Our target is an acyl dehydratase from Actinomycetota, possibly one domain of a longer protein; enzymes of this family add water to, or remove it from, acyl chains carried as thioesters.

Target sequence: MITSYLGDIAVGDTSVSRQRTITETDIVSFAMFTGDWHPIHTVVPYAEADPRFGRRIAHGALVLSVALGLVEFWPPAMLAFYGFDRLRFVHPTHIGDTLRVETEVLDIRERDDRTGVVTYRFVVCNDKDEQLCVADLLALVAARPGEGGGG

The site is mostly loop. One stretch runs from Asp50 to Gly54, another from Arg88 to Pro92, with His38, Ile40, Ile57 and Gly60 close by. It mixes greasy surface (Pro51, Phe53, Phe89, Val90) with two positive side chains, Arg52 and Arg88, and some exposed backbone.

The binder is a 92-residue minibinder.

Starting binder sequence: PTMEEVREMLQKLGKKPALFEEGMKAEVRQDLADFHQAVKEFLAEAKQEYEQKGTPASLQRFKQGQMLMKYYQEMKEHFDQGRPPDYNLFYF

Structure prediction before any mutation:
Amino acid sequence: MITSYLGDIAVGDTSVSRQRTITETDIVSFAMFTGDWHPIHTVVPYAEADPRFGRRIAHGALVLSVALGLVEFWPPAMLAFYGFDRLRFVHPTHIGDTLRVETEVLDIRERDDRTGVVTYRFVVCNDKDEQLCVADLLALVAARPGEGGGG
Amino acid sequence: PTMEEVREMLQKLGKKPALFEEGMKAEVRQDLADFHQAVKEFLAEAKQEYEQKGTPASLQRFKQGQMLMKYYQEMKEHFDQGRPPDYNLFYF
């Protein structure tokens, strides 16, 4: 995703991340770390009774957190995670789903002569090409040292 | 219809862009009507099965049909107010 300085990034640039399979261990570990033990994630009979899902699902925040670990944030260029716009979870994620992240640069806005805010379309997909999570990711990106003022 | 078929219809409604364009209202209205019909049939079948069998599994399917009807009513209410037929598929 972020692999170069601001001046080397163009609107329409795309990337595809490496893959990662979601496991039951991931769900239990995330519940333990965050304290989110909601039974839709952790209790088989509870999830089976819910007609929306029918089986346990991963936390939306787990899916998002794993996805952020799949994309590259190159340290010289990545100054700050600015946030997300329009974040939606659009499909359940199940144990055994293999995730990837697809990104596209939507916008580049100069903040000052040395930095800009890059907006990435951020789409988490599984191995069946179902979109699981969609958002616009905003990152503060550095210009190459000595180039400032380029935008 | 099967639980999976009904669930797929519910997921399709949850992915709709929220009436951002007037041209999408007709499609969403039809998808809501199709979902409603599928839920009515599922609930009727699940109720009949529970009345015949009386097992914990048949009771669960009947309760699932009742929950699906409630989700339809919530989505229909939102749509009638000009809002997305929005429901939270996930906890977060």
């Amino acid at each position: 995703m972020i692999t170069s300085y601001l001046g080397d990034i163009a609107v329409g640039d795309t990337s595809v991340s490496r893959q990662r399979t979601i496991t039951e261990t991931d769900i239990v570990s995330f519940a333990m770390f965050t304290g989110d033990w909601h039974p839709i994630h952790t209790v088989v009979p509870y999830a089976e009774a819910d007609p929306r899902f029918g089986r346990r699902i991963a936390h939306g925040a787990l899916v998002l957190s794993v996805a952020l670990g799949l994309v590259e944030f190159w340290p010289p260029a990545m100054l700050a995670f600015y946030g997300f716009d329009r974040l939606r979870f659009v499909h359940p994620t199940h144990i055994g789903d293999t995730l990837r992240v697809e990104t596209e640069v939507l916008d580049i806005r100069e903040r000052d002569d040395r930095t800009g805010v890059v907006t990435y379309r951020f789409v988490v997909c599984n191995d069946k090409d179902e979109q699981l999570c969609v958002a616009d990711l905003l990152a503060l990106v550095a210009a190459r040292p000595g180039e400032g003022g380029g935008g | 219809p099967t639980m999976e078929e009904v669930r797929e219809m519910l997921q399709k409604l949850g992915k709709k862009p929220a009436l951002f364009e007037e041209g999408m209202k007709a499609e969403v209205r039809q998808d809501l009507a199709d979902f409603h019909q599928a839920v009515k049939e599922f609930l009727a079948e699940a109720k009949q099965e529970y009345e015949q069998k009386g097992t914990p599994a048949s009771l669960q399917r009947f309760k699932q049909g009742q929950m699906l009807m409630k989700y339809y009513q919530e989505m229909k209410e939102h749509f009638d107010q000009g809002r997305p037929p929005d429901y939270n598929l996930f906890y977060f």

In the starting model, helix 1 of the binder lays Met3 and Arg7 on target Pro51, Leu10 on Arg52, and Lys15 on Val90 and His91. The Arg7 side chain also hydrogen-bonds to the backbone of Pro51. From helix 3, Gln64 bonds through its side chain to the backbone of Glu48 and Ala49, and Tyr71 covers Arg52. In the C-terminal tail, Phe90 rests on Val90, His91 and Pro92.

Everything here is computed, not measured: a structure prediction model supplies the poses, and its own rating of each interface decides every outcome I report.

Trial 1. Where p.Lys63Gln is made, this binder's predicted affinity is preserved, and the baseline stays as it was. Position 63 is on helix 3, and neither lysine nor glutamine has a steady contact with the target. Losing a positive charge there probably matters little because nothing is near enough to feel it.

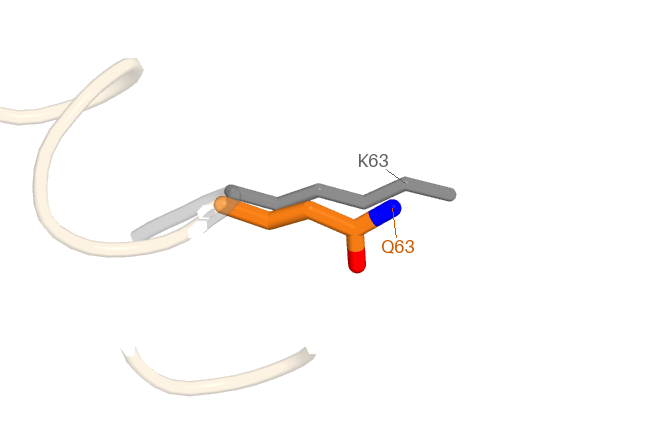
Binder change p.Lys63Gln, old side chain gray and new one orange, with no target residue (these would be blue) close enough to draw. In every panel, a dashed line is a polar contact in that particular model; the discussion ignores those that don't recur across predictions.

Trial 2. Binder with p.Phe90Met — a comparable predicted hit to the baseline, which is kept. This tail residue touches target Val90, His91 and Pro92 before and after. Methionine is also large and nonpolar, which likely explains why it can stand in for the aromatic ring.

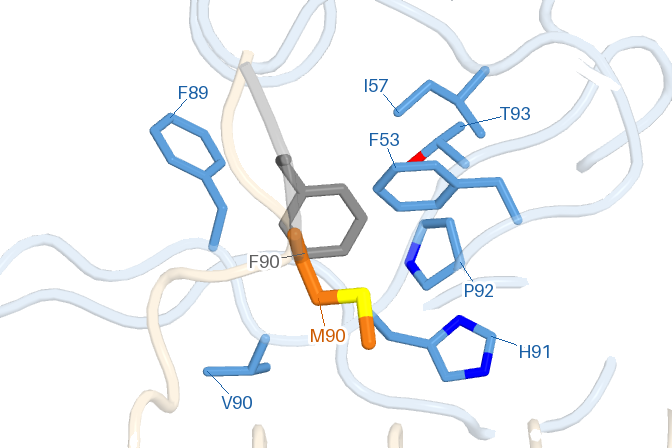
Binder change p.Phe90Met, beside target residues Val90, His91 and Pro92.

Trial 3. Relative to the baseline, p.Tyr91Phe makes the binder a predicted equivalent, and Tyr91 stays. The tyrosine only grazes target Phe53; the phenylalanine lies against target Phe89, and binder Gln11 picks up Pro92. The contacts do not say why these additions bring no predicted benefit.

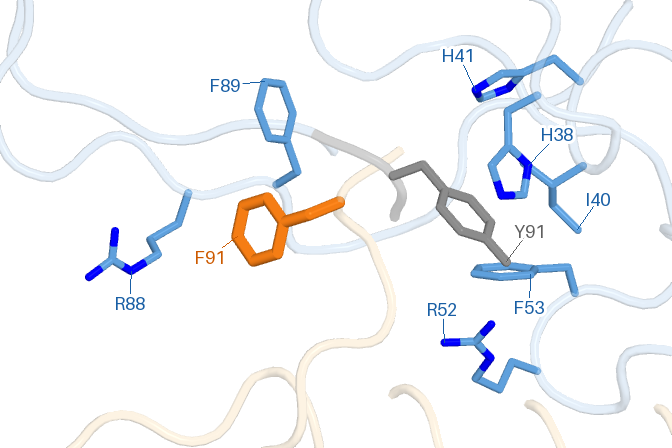
Binder change p.Tyr91Phe, beside target residues Phe53 and Phe89.

Trial 4. The change p.Leu10Phe is predicted to be binding-neutral, so leucine remains. On helix 1, either side chain rests on target Arg52. Both are nonpolar and sizeable, and that may be all this spot asks for.

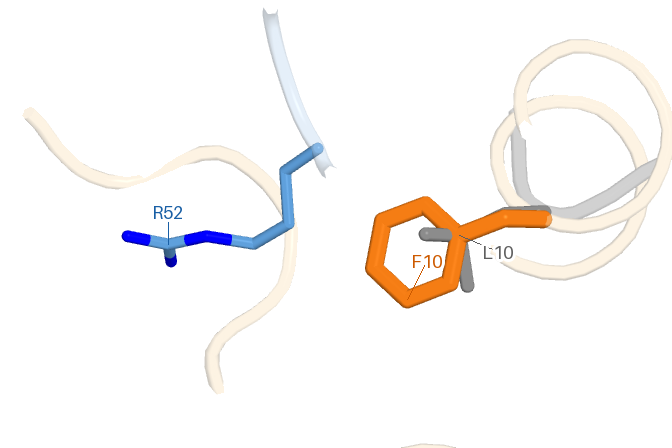
Binder change p.Leu10Phe, beside target residue Arg52.

Trial 5. In simulations of the complex, the variant with p.Pro17Phe, p.Lys63Gln and p.Tyr71Thr is predicted to bind more favorably than the baseline, so all three are carried forward. Positions 17 and 63 have no steady contact, and Thr71 keeps only a slight touch on Arg52 where Tyr71 had covered it. Elsewhere, binder Ala18 reaches Arg88, Leu19 reaches Val90 and Phe92 reaches Ile57, while Lys15 leaves His91. Lys63Gln was neutral alone, but nothing separates the other two, so the gain belongs to the set.

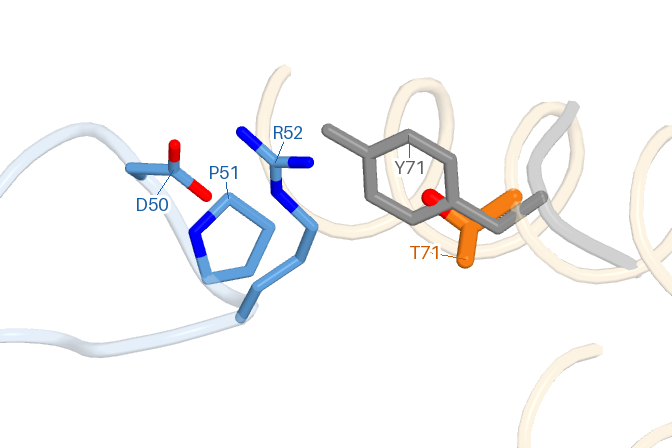
Binder change p.Tyr71Thr, beside target residues Asp50, Pro51 and Arg52.

Trial 6. Where p.Leu89Pro is made, predicted affinity is preserved, and Leu89 stays. In the tail, leucine packs against target Arg52; proline merely brushes Arg52 and Phe53. Binder Phe90 and Tyr91 both lose target Phe89, while Gln11 gains His91 and Leu19 gains Val134. Perhaps the gains offset the losses.

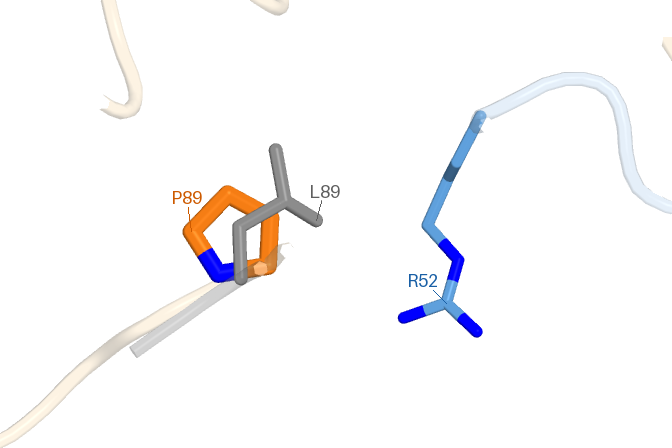
Binder change p.Leu89Pro, beside target residue Arg52.

Trial 7. Binder with p.Leu19Ala, p.Leu68Tyr, p.Leu89Arg and p.Phe92Ile — a far weaker predicted hit than the baseline, and none is kept. In the baseline, Leu19 covers Arg88 and Val90, Leu68 sits on Pro51, and Leu89 on Arg52. Phe92 nestles among His38, Ile40, Arg52, Phe53 and Ile57, and its backbone bonds to that of Gly60. The variant yields no trustworthy placement, so there are no new contacts to compare. Arg89 would bring positive charge toward target Arg52, a possible contributor, but four changes are tangled together.

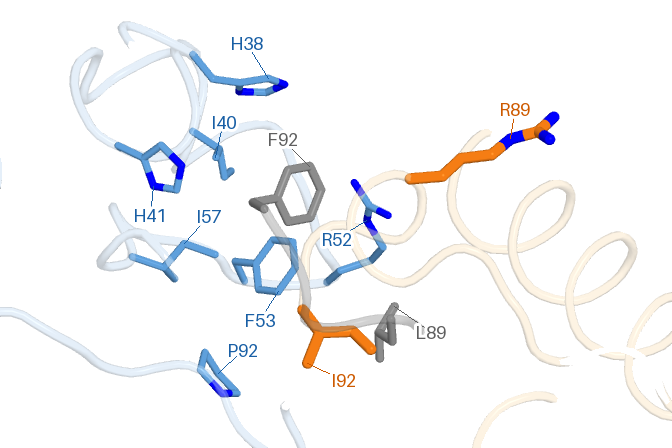
Binder changes p.Phe92Ile and p.Leu89Arg, laid onto the earlier design's pose beside target residues including Arg52, Phe53 and Ile57.

Trial 8. Relative to the baseline, p.Lys15Val, p.Phe20Tyr, p.Glu21Ile and p.Phe92Leu make the binder a far poorer predicted partner, and all are dropped. Lys15 packs on Val90 and hydrogen-bonds to Gln131, Phe20 has no steady contact, Glu21 grazes Arg86, and Phe92 fills the site just described. Again the model offers no reliable pose. Valine cannot replace lysine's hydrogen bond, which may be part of the loss.

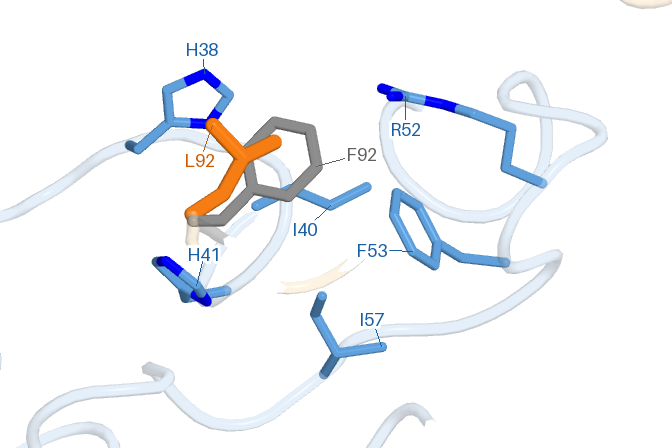
Binder change p.Phe92Leu, beside target residues His38, Ile40, Arg52, Phe53 and Ile57.

Trial 9. The change p.Pro85Gln is a predicted gain for binding, and Gln85 joins the baseline. This loop proline has no steady contact; glutamine makes only a light one with target Arg88. A polar side chain may suit the neighborhood of that charge, but so faint a touch hardly accounts for the result.

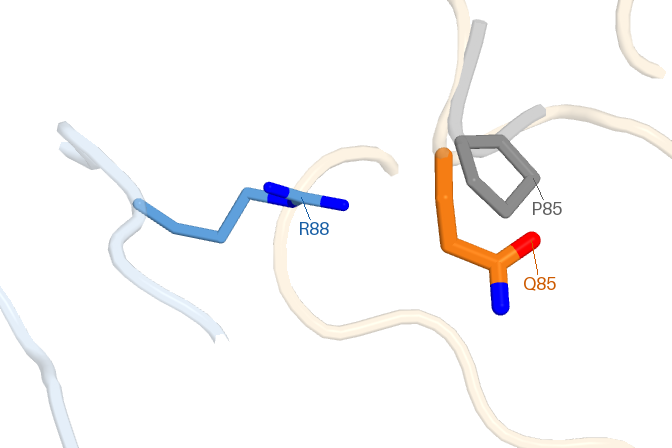
Binder change p.Pro85Gln, beside target residue Arg88.

Trial 10. In simulations of the complex, the variant with p.Leu10Arg, p.Leu19Gln, p.Tyr91Asp and p.Phe92Pro is predicted to bind far less favorably than the baseline, which stands. Leu10 rests on Arg52, Leu19 on Arg88 and Val90, Tyr91 lightly on Gly60, and Phe92 in its usual site. No dependable pose emerges. One plausible factor is that proline removes the whole aromatic ring at 92, though the set cannot be pulled apart.

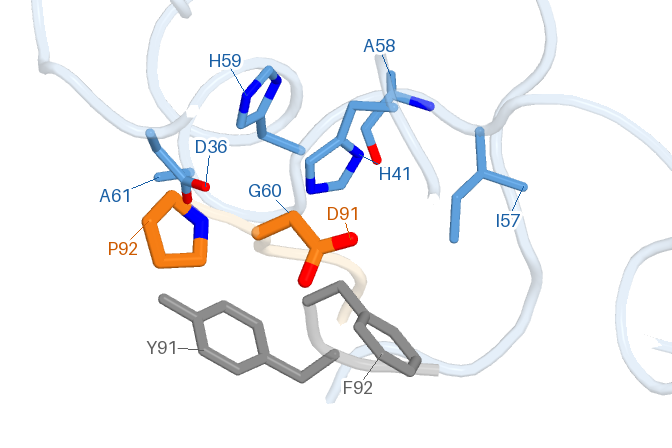
Binder changes p.Phe92Pro and p.Tyr91Asp, laid onto the earlier design's pose beside target residues including Ile57 and Gly60.

Trial 11. Where p.Arg7Asn, p.Lys15Glu, p.Leu19Arg and p.Gln85Asn are made, predicted affinity slips a long way, and none is adopted. Arg7 holds the Pro51 backbone and packs on Arg52 and Phe53; Lys15 and Leu19 both meet Val90, with Lys15 also bonded to Gln131 and Leu19 also on Arg88; Gln85 barely reaches Arg88. The model again finds no firm pose. Arg19 would put like charge near Arg88, a possible cost among several.

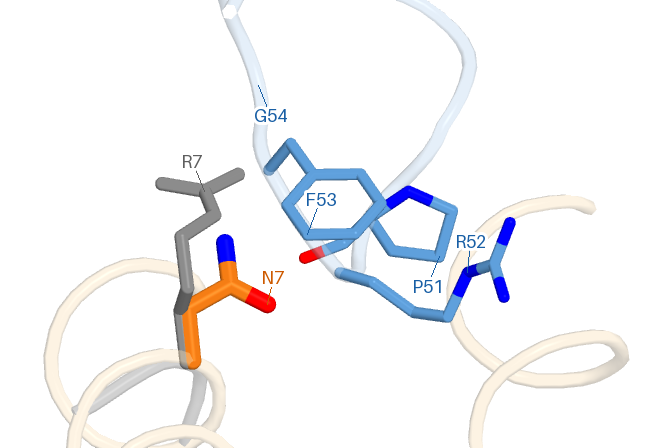
Binder change p.Arg7Asn, laid onto the earlier design's pose beside target residues Pro51, Arg52, Phe53 and Gly54.

Trial 12. Binder with p.Phe20Tyr — a stronger predicted hit than the baseline, and Tyr20 is carried forward. Neither side chain at this loop position has a steady target contact, and binder Met67 even lets go of Asp50. The contacts leave this gain unexplained. The same change was in the losing set of trial 8, so its company matters.

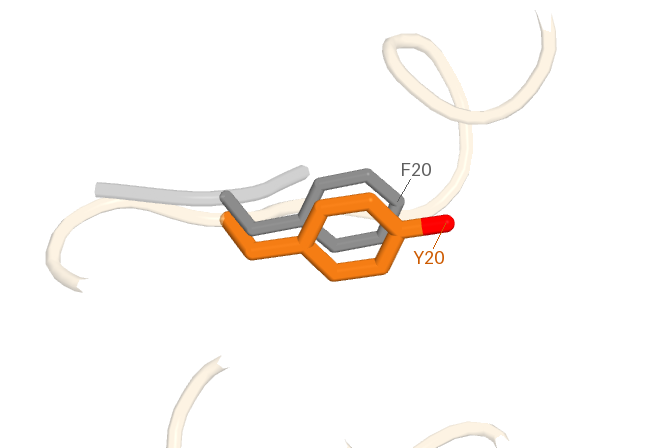
Binder change p.Phe20Tyr, with no target residue close enough to draw.

Trial 13. Relative to the baseline, p.Gln64Ile, p.Asn88Asp and p.Phe92Trp make the binder a far poorer predicted partner, and they are set aside. Trp92 keeps Phe92's surroundings and its backbone bond to Gly60. Ile64 still packs on Ala49 and Pro51 but loses the side-chain bonds to the backbone of Glu48 and Ala49, since isoleucine has no polar group to make them. That loss may contribute. Asp88 also loses a faint touch on Arg88, while Met3 leaves Pro51.

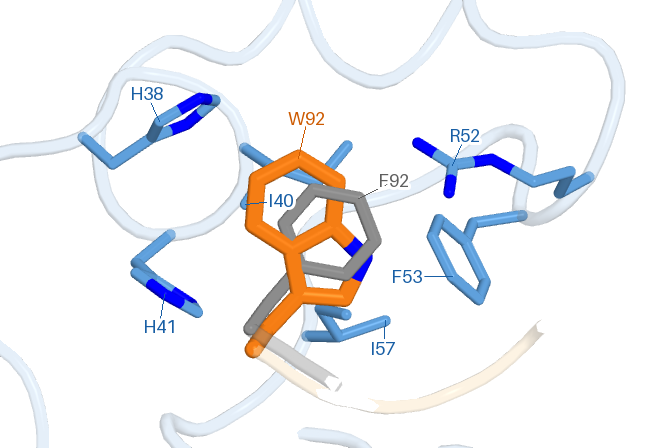
Binder change p.Phe92Trp, beside target residues His38, Ile40, Arg52, Phe53 and Ile57.

Trial 14. Together, p.Leu10Ile, p.Thr71Phe, p.Gln73Leu and p.Tyr91Asn are a predicted gain for binding, and all four enter the baseline. Ile10 stays on Arg52, and Phe71 now covers Arg52 where Thr71 only touched it. Position 73 has no steady contact, and Asn91 loosens its hold on target Phe89. Leu19 gains Val134, Gln60 gains Ala49 and Met67 regains Asp50. The larger, aromatic Phe71 may help, but the four are not separated.

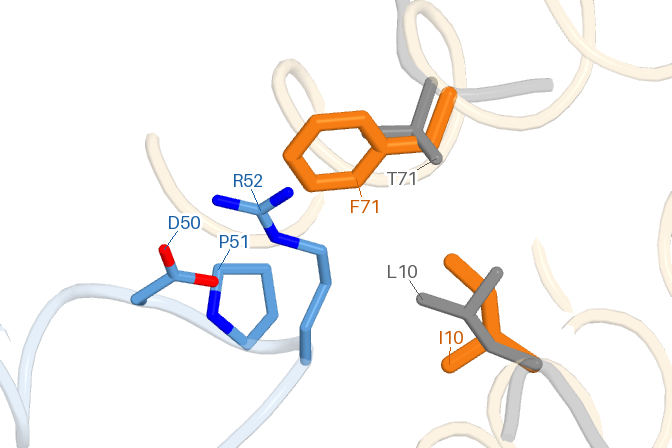
Binder changes p.Thr71Phe and p.Leu10Ile, beside target residues Asp50, Pro51 and Arg52.

Trial 15. In simulations of the complex, the variant with p.Leu73Gln, p.Leu89Ala and p.Asn91Tyr is predicted to bind less favorably than the baseline, which remains. Tyr91 recovers Phe89, but Ala89 merely skims Arg52 and Phe53. Arg7 loses its bond to the Phe53 backbone, Leu19 loses Val134 and Gln60 loses Ala49. Alanine's small size could weaken the tail's grip, though Leu89Pro cost nothing alone in an earlier baseline.

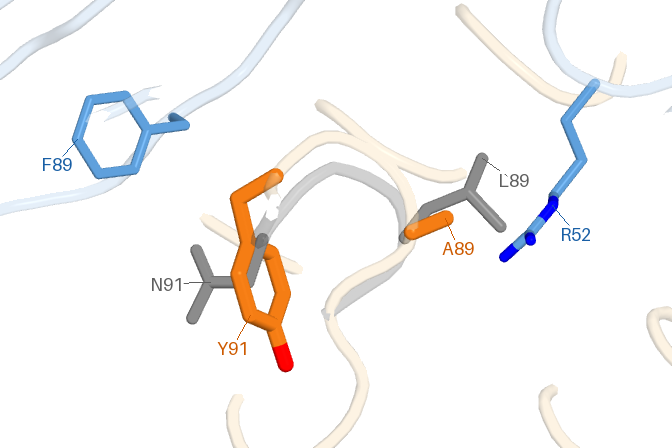
Binder changes p.Asn91Tyr and p.Leu89Ala, beside target residues Arg52 and Phe89.

Trial 16. Where p.Arg7Met, p.Leu19Val and p.Gln64Phe are made, predicted affinity slips badly, and the baseline holds. Met7 keeps Pro51 but gives up the bonds to the backbone of Pro51 and Phe53. Phe64 packs on Glu48, Ala49 and Pro51 without Gln64's bond to the Glu48 backbone, and Val19 only skims Val90 and Val134. Swapping polar side chains for nonpolar ones at 7 and 64 probably hurts, in shares we cannot assign.

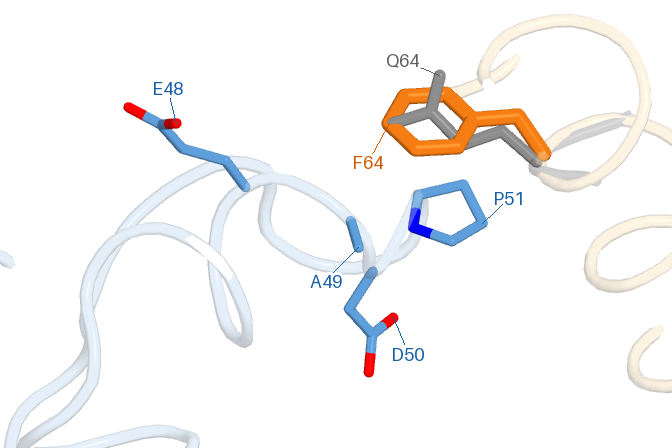
Binder change p.Gln64Phe, beside target residues Glu48, Ala49, Asp50 and Pro51.

Trial 17. Binder with p.Gln11Leu — a comparable predicted hit to the baseline, so Gln11 stays. Leucine still packs on target Pro92, but the glutamine side chain's bond to the Arg52 backbone disappears, as does Arg7's to Phe53. Retained nonpolar contact with Pro92 may compensate.

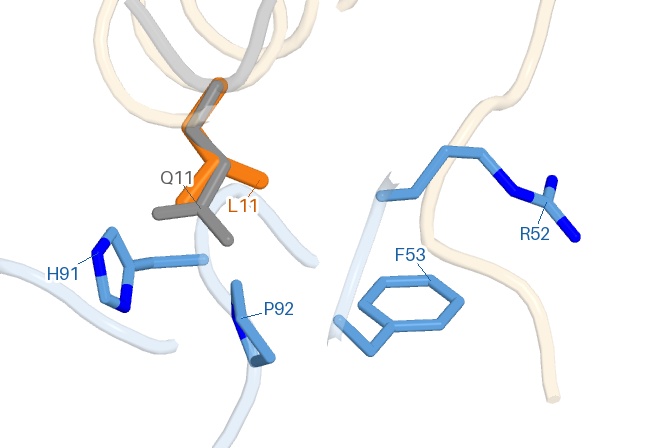
Binder change p.Gln11Leu, beside target residues Arg52, Phe53, His91 and Pro92.

The overall best is therefore the design from trial 14, predicted to be a far better binder than the start.

Final binder sequence: PTMEEVREMIQKLGKKFALYEEGMKAEVRQDLADFHQAVKEFLAEAKQEYEQKGTPASLQRFQQGQMLMKFYLEMKEHFDQGRPQDYNLFNF

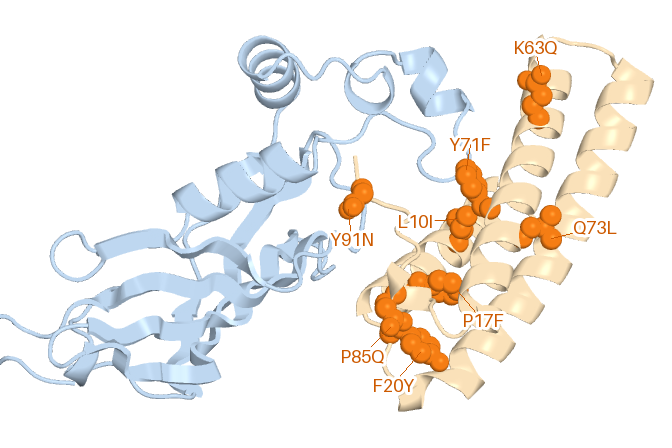
The whole final complex, target pale blue and binder pale orange, with side chains that differ from the start as orange spheres.

So what does this target want? The predictions favor Phe at 92, among His38, Ile40, Arg52, Phe53 and Ile57; Ile, Leu, Pro and Trp all appear only in sets that fall far behind, though never alone. They favor polar side chains that reach the target's backbone: Arg at 7 and Gln at 64. Asn or Met at 7, and Ile or Phe at 64, come only with large predicted losses, again in company. Leu19 and Lys15 look worth keeping on the same shared evidence.

Over Arg52, position 10 seems to want a nonpolar side chain: Phe is neutral alone, and Ile sits in a winning set. Position 71 seems to suit an aromatic, but Thr also arrived in a winning set. Position 90 accepts Phe or Met, and position 11 Gln or Leu. Gln85 and Tyr20 are each predicted to help alone, for reasons the contacts barely show.

What to avoid, on these predictions, is new positive charge at 10, 19 or 89, near Arg52 and Arg88; each such change sits in a heavily losing set. Arg7 is the exception, perhaps because it has backbone to bond. And a kept contact is no guarantee: Trp92 holds nearly everything Phe92 does, yet its set still falls far behind.